# Mutating a minibinder against DmlR

The target is the HTH-type transcriptional regulator DmlR from Gammaproteobacteria.

Target sequence: MSSLLHQSASLIAFVRAVEAGSFSAAARNAGTTPSAISKGIARLEAELNAKLFRRSTRRLSLTPEGQAFFERVAPLLQAIDDSADALRHTGGARGHLRVSMPSELGRLLMPRIHSEFLAEHPDVELDLTLLDHHVEVIREGYDVIFRVGTLADSDLKSRTLARLDMALVASPAFLGQGPRPTSIEALRALPFVRYQLNGRTLPIVFANGETLIPRGRIGLDSGFGLRAAALDGMGIAYLMKCTVQQDLDSGALVQLLPEQPLPSQAIHSLHAFGALTPIRIKLFADFVQQALLGLSPEQDGAS

Starting binder sequence: MSKEEKILKGLIEEFKGLLEKVAKKDPEVAERFAELEKEIIKLYKKNPKVGEKIFREFIRMVKEEINS

The predicted pose of the binder on its target:
Amino acid sequence: MSSLLHQSASLIAFVRAVEAGSFSAAARNAGTTPSAISKGIARLEAELNAKLFRRSTRRLSLTPEGQAFFERVAPLLQAIDDSADALRHTGGARGHLRVSMPSELGRLLMPRIHSEFLAEHPDVELDLTLLDHHVEVIREGYDVIFRVGTLADSDLKSRTLARLDMALVASPAFLGQGPRPTSIEALRALPFVRYQLNGRTLPIVFANGETLIPRGRIGLDSGFGLRAAALDGMGIAYLMKCTVQQDLDSGALVQLLPEQPLPSQAIHSLHAFGALTPIRIKLFADFVQQALLGLSPEQDGAS
Amino acid sequence: MSKEEKILKGLIEEFKGLLEKVAKKDPEVAERFAELEKEIIKLYKKNPKVGEKIFREFIRMVKEEINS
């Protein structure tokens, strides 16, 4: 960080202004004046023959050229700073870490994120967004995201962290005293709490290739809501088994068709960093992988 | 060869010597620095003035850290 301030004032002024949201805030953070920040940016704009900031807004905002330039330069500057720290043997994660992950996985991991990762890395500030739908990593400013399922082709760097078992569950209150369903066809006749992603109800694809499209009066866009609705007896839910293991153990939920194989779902980390991944991202992804493996069937006895 | 190509070749040659020194200390860090160099070169080809500033700063930082 400090070494870049002495050698590339125009680049640093631009990056600082974007991060701070105003020239005044950037100047305070850098120990300089807003005029010096503005002059550095004007020199950079002249060199690029492009405007990087919009002139007509009350808030500081980027032009399309400014956004593209920031996306290319800021990660390189960060990778240089991270690499210098590696040579100093200063290990450990530091800095602001913006992460998105599926809602129920985030809930399940939160105690270990607090007691292990954040405790071990006191210089990290974590912003954790719990969303099930796909987000644009670069456009929305995430350092890393975690997603379940098959990844679409993209320029993002991905890493498969674990595979998680799926389960069909319902409460005893929903099932009543009658016989439990014993076939996929019997499930088709029963109401589901529908899991929706991007406004569409996701189908259930069994390992044998058979497909069930959930029907029901309620659709939810988060795993948290889906689990809560199943517990309240609103219908059958299809979700990651690890997120309801305590409910299965207590009998608050019952697994349906336990002999009918369901494909496991891979969970991945994704980021836009090319040559060098910041240390904080590597360490956090490694931590998440370790935590997910602790949820494996061997540990919960569900093999 | 263009002026910009001559400058880039000079920076690559200077960094090669630094990379060899880094590799003696920590081969894994040297691999990371080589990958970062590739990304800086891509930027240089799109925008030589900005790419040069970043490459020279990276070289300076590596020199300082080797000597500290």

All structures and changes in binding described here are computed predictions, unconfirmed by measurement.

## Mutant 1

In the starting binder, loop residue Asn47 grazes target Leu48, and Glu57 in helix 3 rests on target Leu4. What do Asn47→His and Glu57→Asp do?

Prediction: The mutant ranks far higher and becomes the incumbent, the design on which further mutations are made. His47 lies against target Leu48 and Phe69. Asp57 meets target Leu5 and Gln7, hydrogen-bonding to the backbone of Gln7 and Ser8 and to the Ser8 side chain. The ring's packing and the shorter acid's fit may both help, but their effects are not separated.

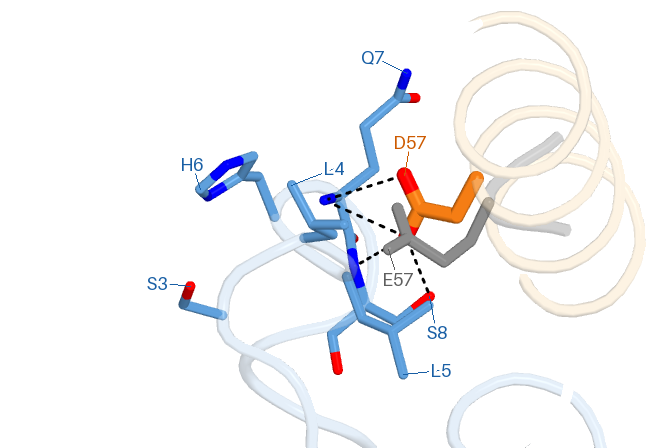
Binder Glu57→Asp, with the old side chain gray, the new one orange and target Ser3 through Ser8 blue. Throughout, dashed lines are the polar contacts of just the one model drawn; a bond that most other predictions lack is treated as absent in the text.

## Mutant 2

Along binder helix 3, Val50 contacts target Leu11, Arg60 brushes target Leu4 and His6, and Val62 just reaches target Leu87. How do Val50→Arg, Arg60→Leu and Val62→Trp fare?

Prediction: Computed affinity decreases sharply, and the incumbent stays. No reliable pose emerges, so the new contacts are unknown. A charge beside hydrophobic target Leu11 is one possible cause.

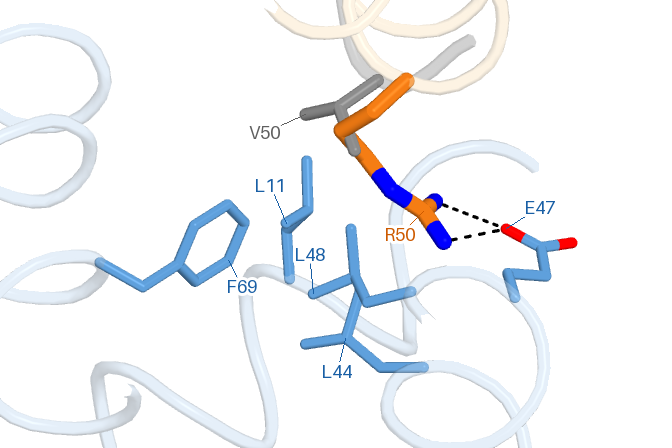
Binder Val50→Arg with target Leu11, Leu44, Glu47, Leu48 and Phe69.

## Mutant 3

In binder helix 2, Leu36 sits among target Leu76, Ala79, Ile80 and Leu276, while Leu43 touches target Arg72, Val73 and Leu76. What follows from Leu36→Phe and Leu43→Val?

Prediction: This pair ranks far below the incumbent. The binder cannot be placed with confidence. Both positions remain hydrophobic, which suggests a problem of shape: phenylalanine may crowd its site, or valine may fall short.

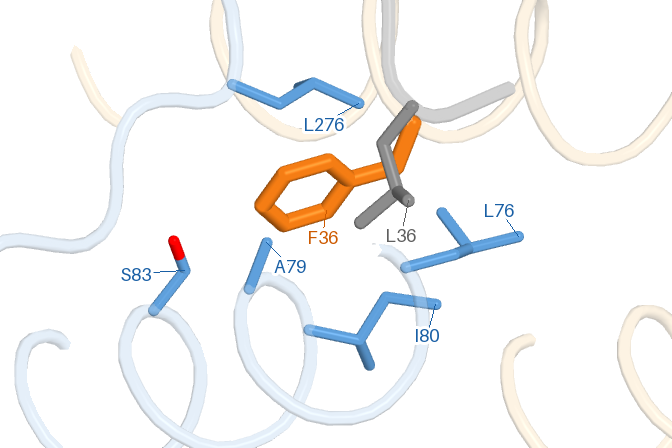
Binder Leu36→Phe among target Leu76, Ala79, Ile80 and Leu276.

## Mutant 4

Binder His47 covers target Leu48 and Phe69, Ile54 in helix 3 touches target Leu11, and Asp57 bonds to target Gln7 and Ser8. What happens with His47→Asn, Ile54→Lys and Asp57→Glu?

Prediction: There is a large decrease in predicted affinity. The binder adopts a different pose, with Lys54 against target Gly209 and forming a salt bridge to target Glu210. Asn47 and Glu57 make no lasting contact. Undoing the mutations of mutant 1 probably hurts, and a charge on the hydrophobic face may add to the cost.

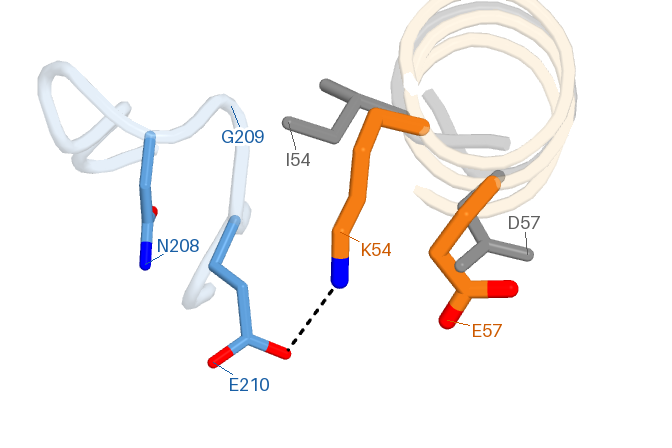
Binder Ile54→Lys and Asp57→Glu with target Asn208, Gly209 and Glu210, the old binder overlaid on the new pose.

## Mutant 5

On binder helix 2, Glu39 leans on target Leu76 and Leu276, and Leu43 on target Arg72, Val73 and Leu76. Where do Glu39→Asp and Leu43→Tyr leave the design?

Prediction: It ranks much lower than the incumbent. Asp39 only skims the target, Tyr43 retains just target Leu76, and binder His47 loses target Phe69. The acid may be too short, or the tyrosine hydroxyl poorly accommodated.

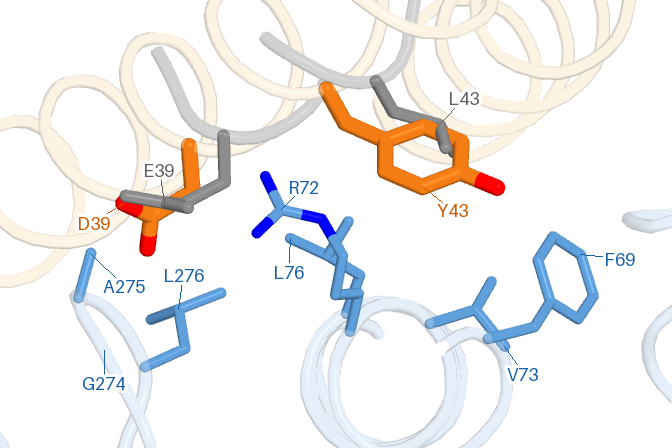
Binder Leu43→Tyr and Glu39→Asp with target Phe69, Arg72, Val73, Leu76 and Leu276.

## Mutant 6

Binder Lys25 in helix 1 and Lys49 in helix 3 have no steady partners. Glu65, late in helix 3, lies along target Ala84 and Leu87 and forms a salt bridge with target Arg88. What do Lys25→Val, Lys49→His and Glu65→Trp bring?

Prediction: Modelled affinity decreases, so the incumbent remains. Val25 and His49 also lack steady contacts, while Trp65 keeps only target Leu87. A bulky ring may suit this spot less well than a flexible chain.

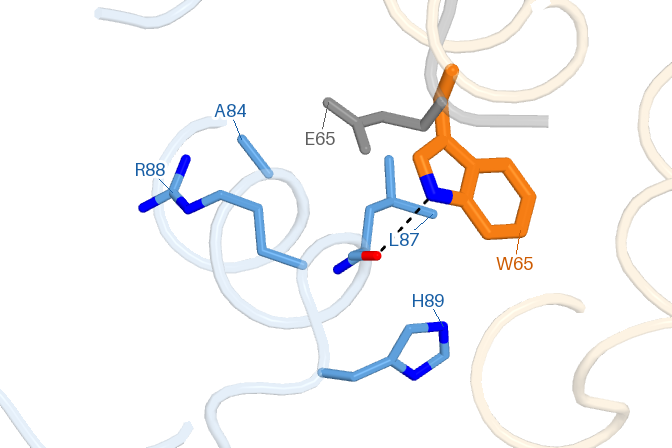
Binder Glu65→Trp beside target Ala84, Leu87 and Arg88.

## Mutant 7

Binder Lys49 has no regular contact, whereas Asp57 touches target Leu5 and hydrogen-bonds to target Gln7 and Ser8. How do Lys49→Tyr and Asp57→Asn compare?

Prediction: The mutant ranks about level with the incumbent, which is kept. Tyr49 reaches target Glu47. Asn57 rests against target Leu4 and Gln7 without the former hydrogen bonds. Either an aspartate-like shape is enough here, or the tyrosine offsets a loss.

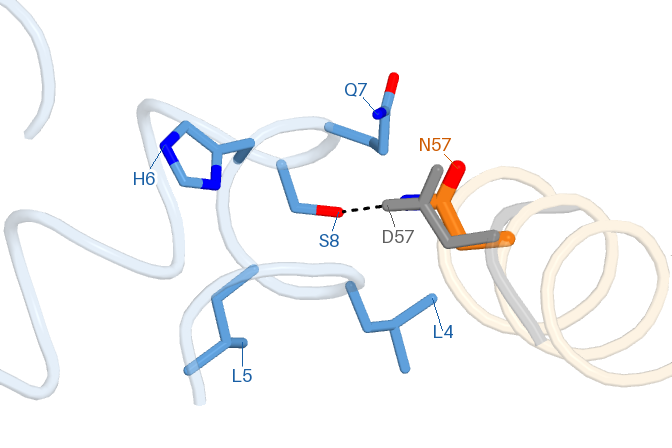
Binder Asp57→Asn alongside target Leu4 through Ser8.

## Mutant 8

Binder Ile40 in helix 2 grazes target Leu76, Asp57 bonds to target Gln7 and Ser8, and Arg60 brushes target Leu4 and His6. What is the effect of Ile40→Val, Asp57→Thr and Arg60→Lys?

Prediction: The combination ranks lower and is dropped. Val40 contacts target Leu76, and Lys60 hydrogen-bonds to target Gln7. Thr57 touches target Leu4 and Leu5 and still bonds to Ser8, but loses the backbone bonds. Branched threonine may fit this loop less well, though it is not tested alone.

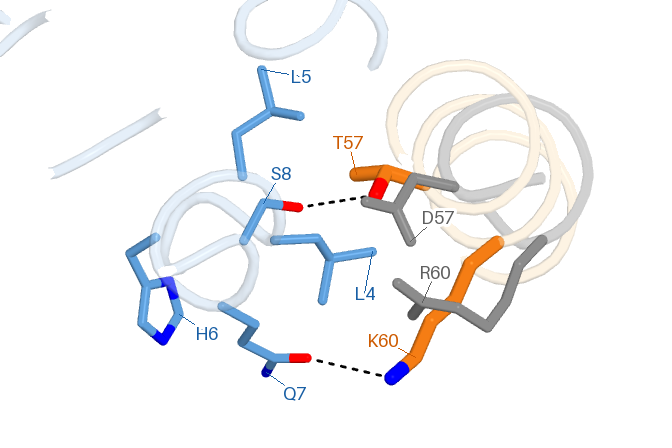
Binder Asp57→Thr and Arg60→Lys with target Leu4 through Ser8.

## Mutant 9

Binder Leu36 nestles among target Leu76, Ala79, Ile80 and Leu276. What does Leu36→Ile do by itself?

Prediction: Expected affinity increases, making this the new incumbent. Ile36 keeps target Ala79, Ile80 and Leu276, while binder Ile40 settles against target Leu76 and binder Lys25 reaches target Leu87. The two isomers are alike in size and hydrophobicity, so the different branching probably lets the helix seat better.

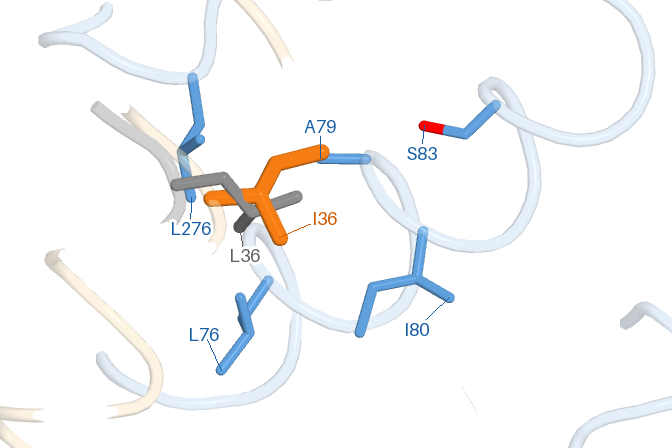
Binder Leu36→Ile among target Leu76, Ala79, Ile80 and Leu276.

## Mutant 10

Binder loop residue Asp26 skims target Leu87, Ile36 contacts target Ala79, Ile80 and Leu276, and Glu65 touches target Ala84 and Leu87. How do Asp26→His, Ile36→Ser and Glu65→Asp fare?

Prediction: Predicted affinity decreases steeply, and none is kept. His26 and Asp65 both touch target Leu87, and Asp65 forms a salt bridge with target Arg88. Small, polar Ser36 hardly reaches its hydrophobic neighbours, which is the likeliest cost among these mutations.

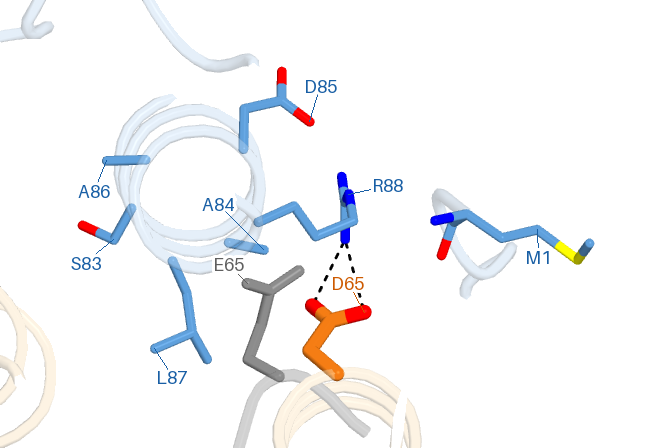
Binder Glu65→Asp with target Ser83 through Arg88.

## Mutant 11

Binder His47 rests on target Leu48 and Phe69. What comes of His47→Tyr?

Prediction: The ranking is essentially unchanged, and histidine stays. Tyr47 covers the same target residues, while a few contacts shift elsewhere. The site seems to accept a flat ring without needing histidine's particular chemistry.

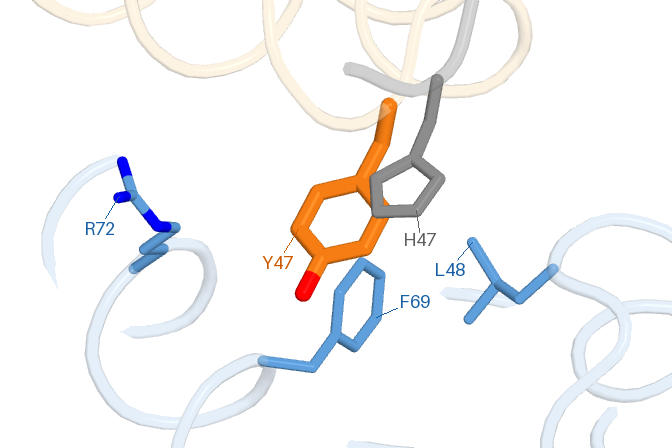
Binder His47→Tyr beside target Leu48, Phe69 and Arg72.

## Mutant 12

In the incumbent, binder Leu43 contacts target Val73. How does Leu43→Phe compare?

Prediction: Computed affinity holds about steady, so leucine is retained. Phe43 spreads across target Phe69, Arg72, Val73 and Leu76, and binder His47 gains a hydrogen bond to target Arg72. There appears to be room for a nonpolar ring, but the contacts do not explain why it brings no gain.

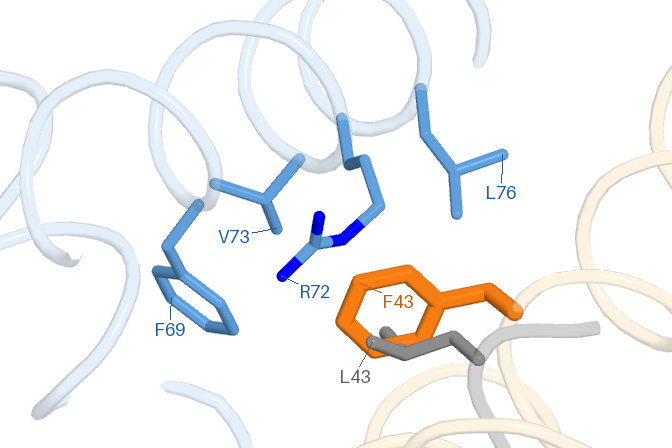
Binder Leu43→Phe with target Phe69, Arg72, Val73 and Leu76.

## Mutant 13

Binder Val29 in helix 2 meets target Ala86 and Leu87, and Val50 meets target Leu11. What happens with Val29→Leu and Val50→Ile?

Prediction: The mutant roughly ties with the incumbent and is not carried forward. Leu29 keeps the same partners, while Ile50 adds target Leu44, Leu48 and Phe69. Slightly larger hydrophobic side chains seem tolerated, at least as a pair.

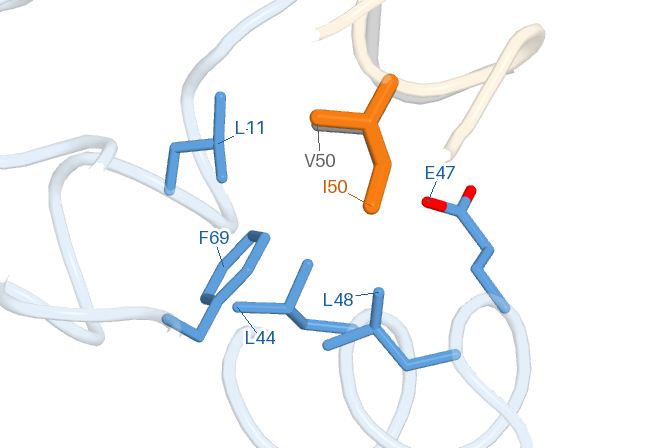
Binder Val50→Ile with target Leu11, Leu44, Leu48 and Phe69.

## Mutant 14

Binder Lys25 now touches target Leu87, and Asp57 hydrogen-bonds to the target backbone from His6 to Ser8. What do Lys25→Tyr and Asp57→Lys do?

Prediction: The design ranks lower, leaving the incumbent in place. Tyr25 has no stable contact, and Lys57 merely brushes target Ser8. Long, positive lysine cannot accept hydrogen bonds as aspartate does and probably fits this loop poorly. The lost contact at position 25 may also count.

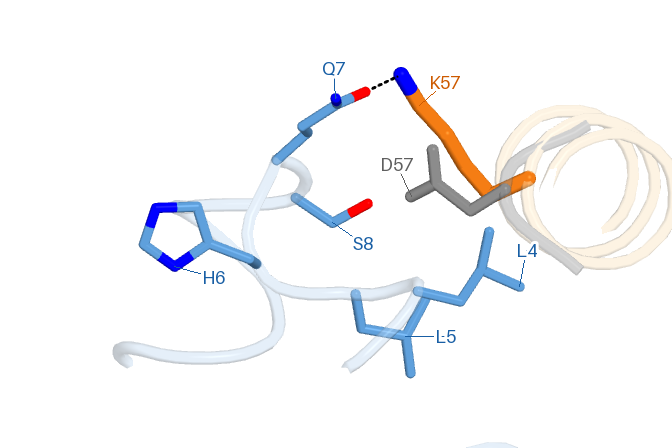
Binder Asp57→Lys alongside target Leu4 through Ser8.

## Mutant 15

Binder Phe33 in helix 2 lies on target Ser83 and Ala86. In helix 3, Ile54 now contacts target Leu76, Leu77 and Ile80, and Met61 contacts target Leu4, Ile80 and Ser83. What follows from Phe33→Leu, Ile54→Leu and Met61→Lys?

Prediction: Modelled affinity increases, and all three mutations enter the incumbent. Leu33 makes only glancing contact, while Leu54 spans target Leu11, Leu76 and Ile80. Lys61 runs along target Leu4, Ile80 and Ala84 and hydrogen-bonds to target Ser2. Its carbon chain may stand in for methionine while its tip adds a polar bond, though no single mutation can take the credit.

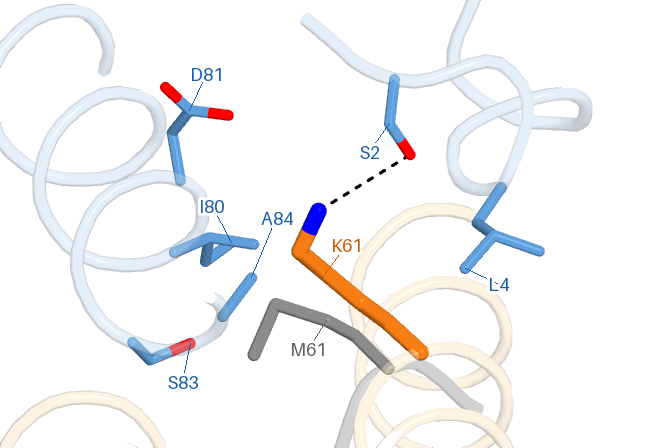
Binder Met61→Lys with target Ser2, Leu4, Ile80 and Ala84.

## Mutant 16

Binder His47 covers target Leu48 and Phe69. Glu65 lies along target Ala84, Leu87 and Arg88, forming a salt bridge with the arginine. Where do His47→Phe and Glu65→Lys place the mutant?

Prediction: It ranks about even with the incumbent, which stands. Both new side chains keep the same neighbours, although Lys65 puts a positive charge near target Arg88. Binder Lys61 trades its bond to target Ser2 for a salt bridge with target Asp81. The bridge to Arg88 may be dispensable, or these other changes may compensate.

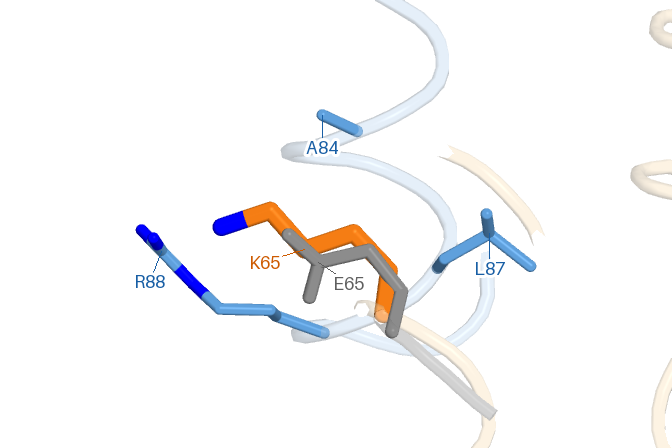
Binder Glu65→Lys beside target Ala84, Leu87 and Arg88.

## Mutant 17

Binder Leu43 sits against target Val73. What is the effect of Leu43→Asn?

Prediction: Predicted affinity decreases, and leucine stays. Asn43 hydrogen-bonds to target Arg72 but leaves Val73. Binder Ile36, His47 and Leu54 lose target Ile80, Phe69 and Leu76, respectively. The new polar bond apparently does not repay the lost hydrophobic packing.

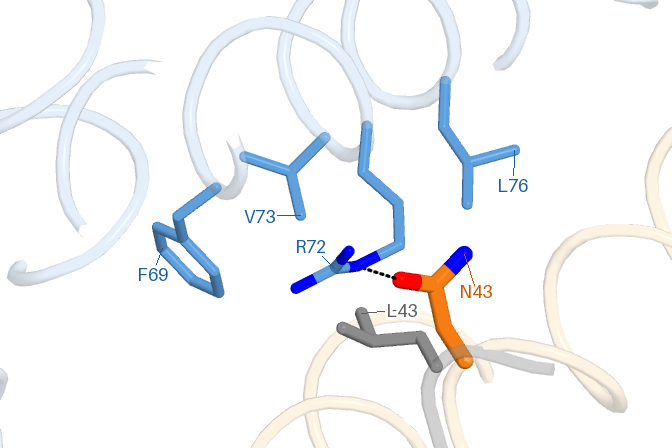
Binder Leu43→Asn with target Phe69, Arg72, Val73 and Leu76.

## What the predictions favor

The best design is mutant 15, which ranks far higher than the start. It carries Phe33→Leu, Leu36→Ile, Asn47→His, Ile54→Leu, Glu57→Asp and Met61→Lys, and its interface is predicted with confidence.

Final binder sequence: MSKEEKILKGLIEEFKGLLEKVAKKDPEVAERLAEIEKEIIKLYKKHPKVGEKLFRDFIRKVKEEINS

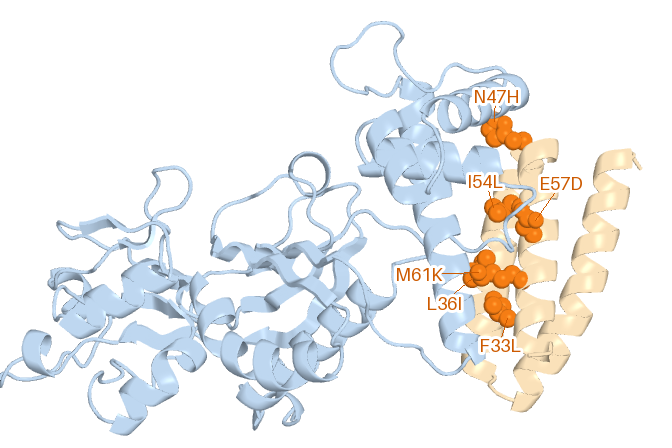
The whole final complex, with the target pale blue, the binder pale orange and side chains that differ from the start as orange spheres.

The predictions favor a hydrophobic face on binder helices 2 and 3, set against target Leu11, Val73, Leu76, Ala79 and Ile80. Isoleucine at binder position 36 is the only gain traced to a single mutation. Position 43 does about equally well with leucine or phenylalanine, and less well with asparagine. The higher-ranking designs have valine or isoleucine at 50 and leucine or isoleucine at 54.

Around that face, they favor a ring at binder position 47, whether histidine, tyrosine or phenylalanine, over target Leu48 and Phe69. Position 57 suits a short polar side chain against the target's N-terminal loop: aspartate, or possibly asparagine. Long, flexible side chains fit at 61 and 65, where they can pack along the surface and still present a polar tip.

The mutations to avoid, on evidence from combinations only, are positive charges at binder positions 50, 54 or 57, serine or phenylalanine at 36, valine or tyrosine at 43, and tryptophan at 65. Extra contacts alone do not reliably increase predicted affinity, and a new polar bond seems a poor trade for well-fitted hydrophobic packing.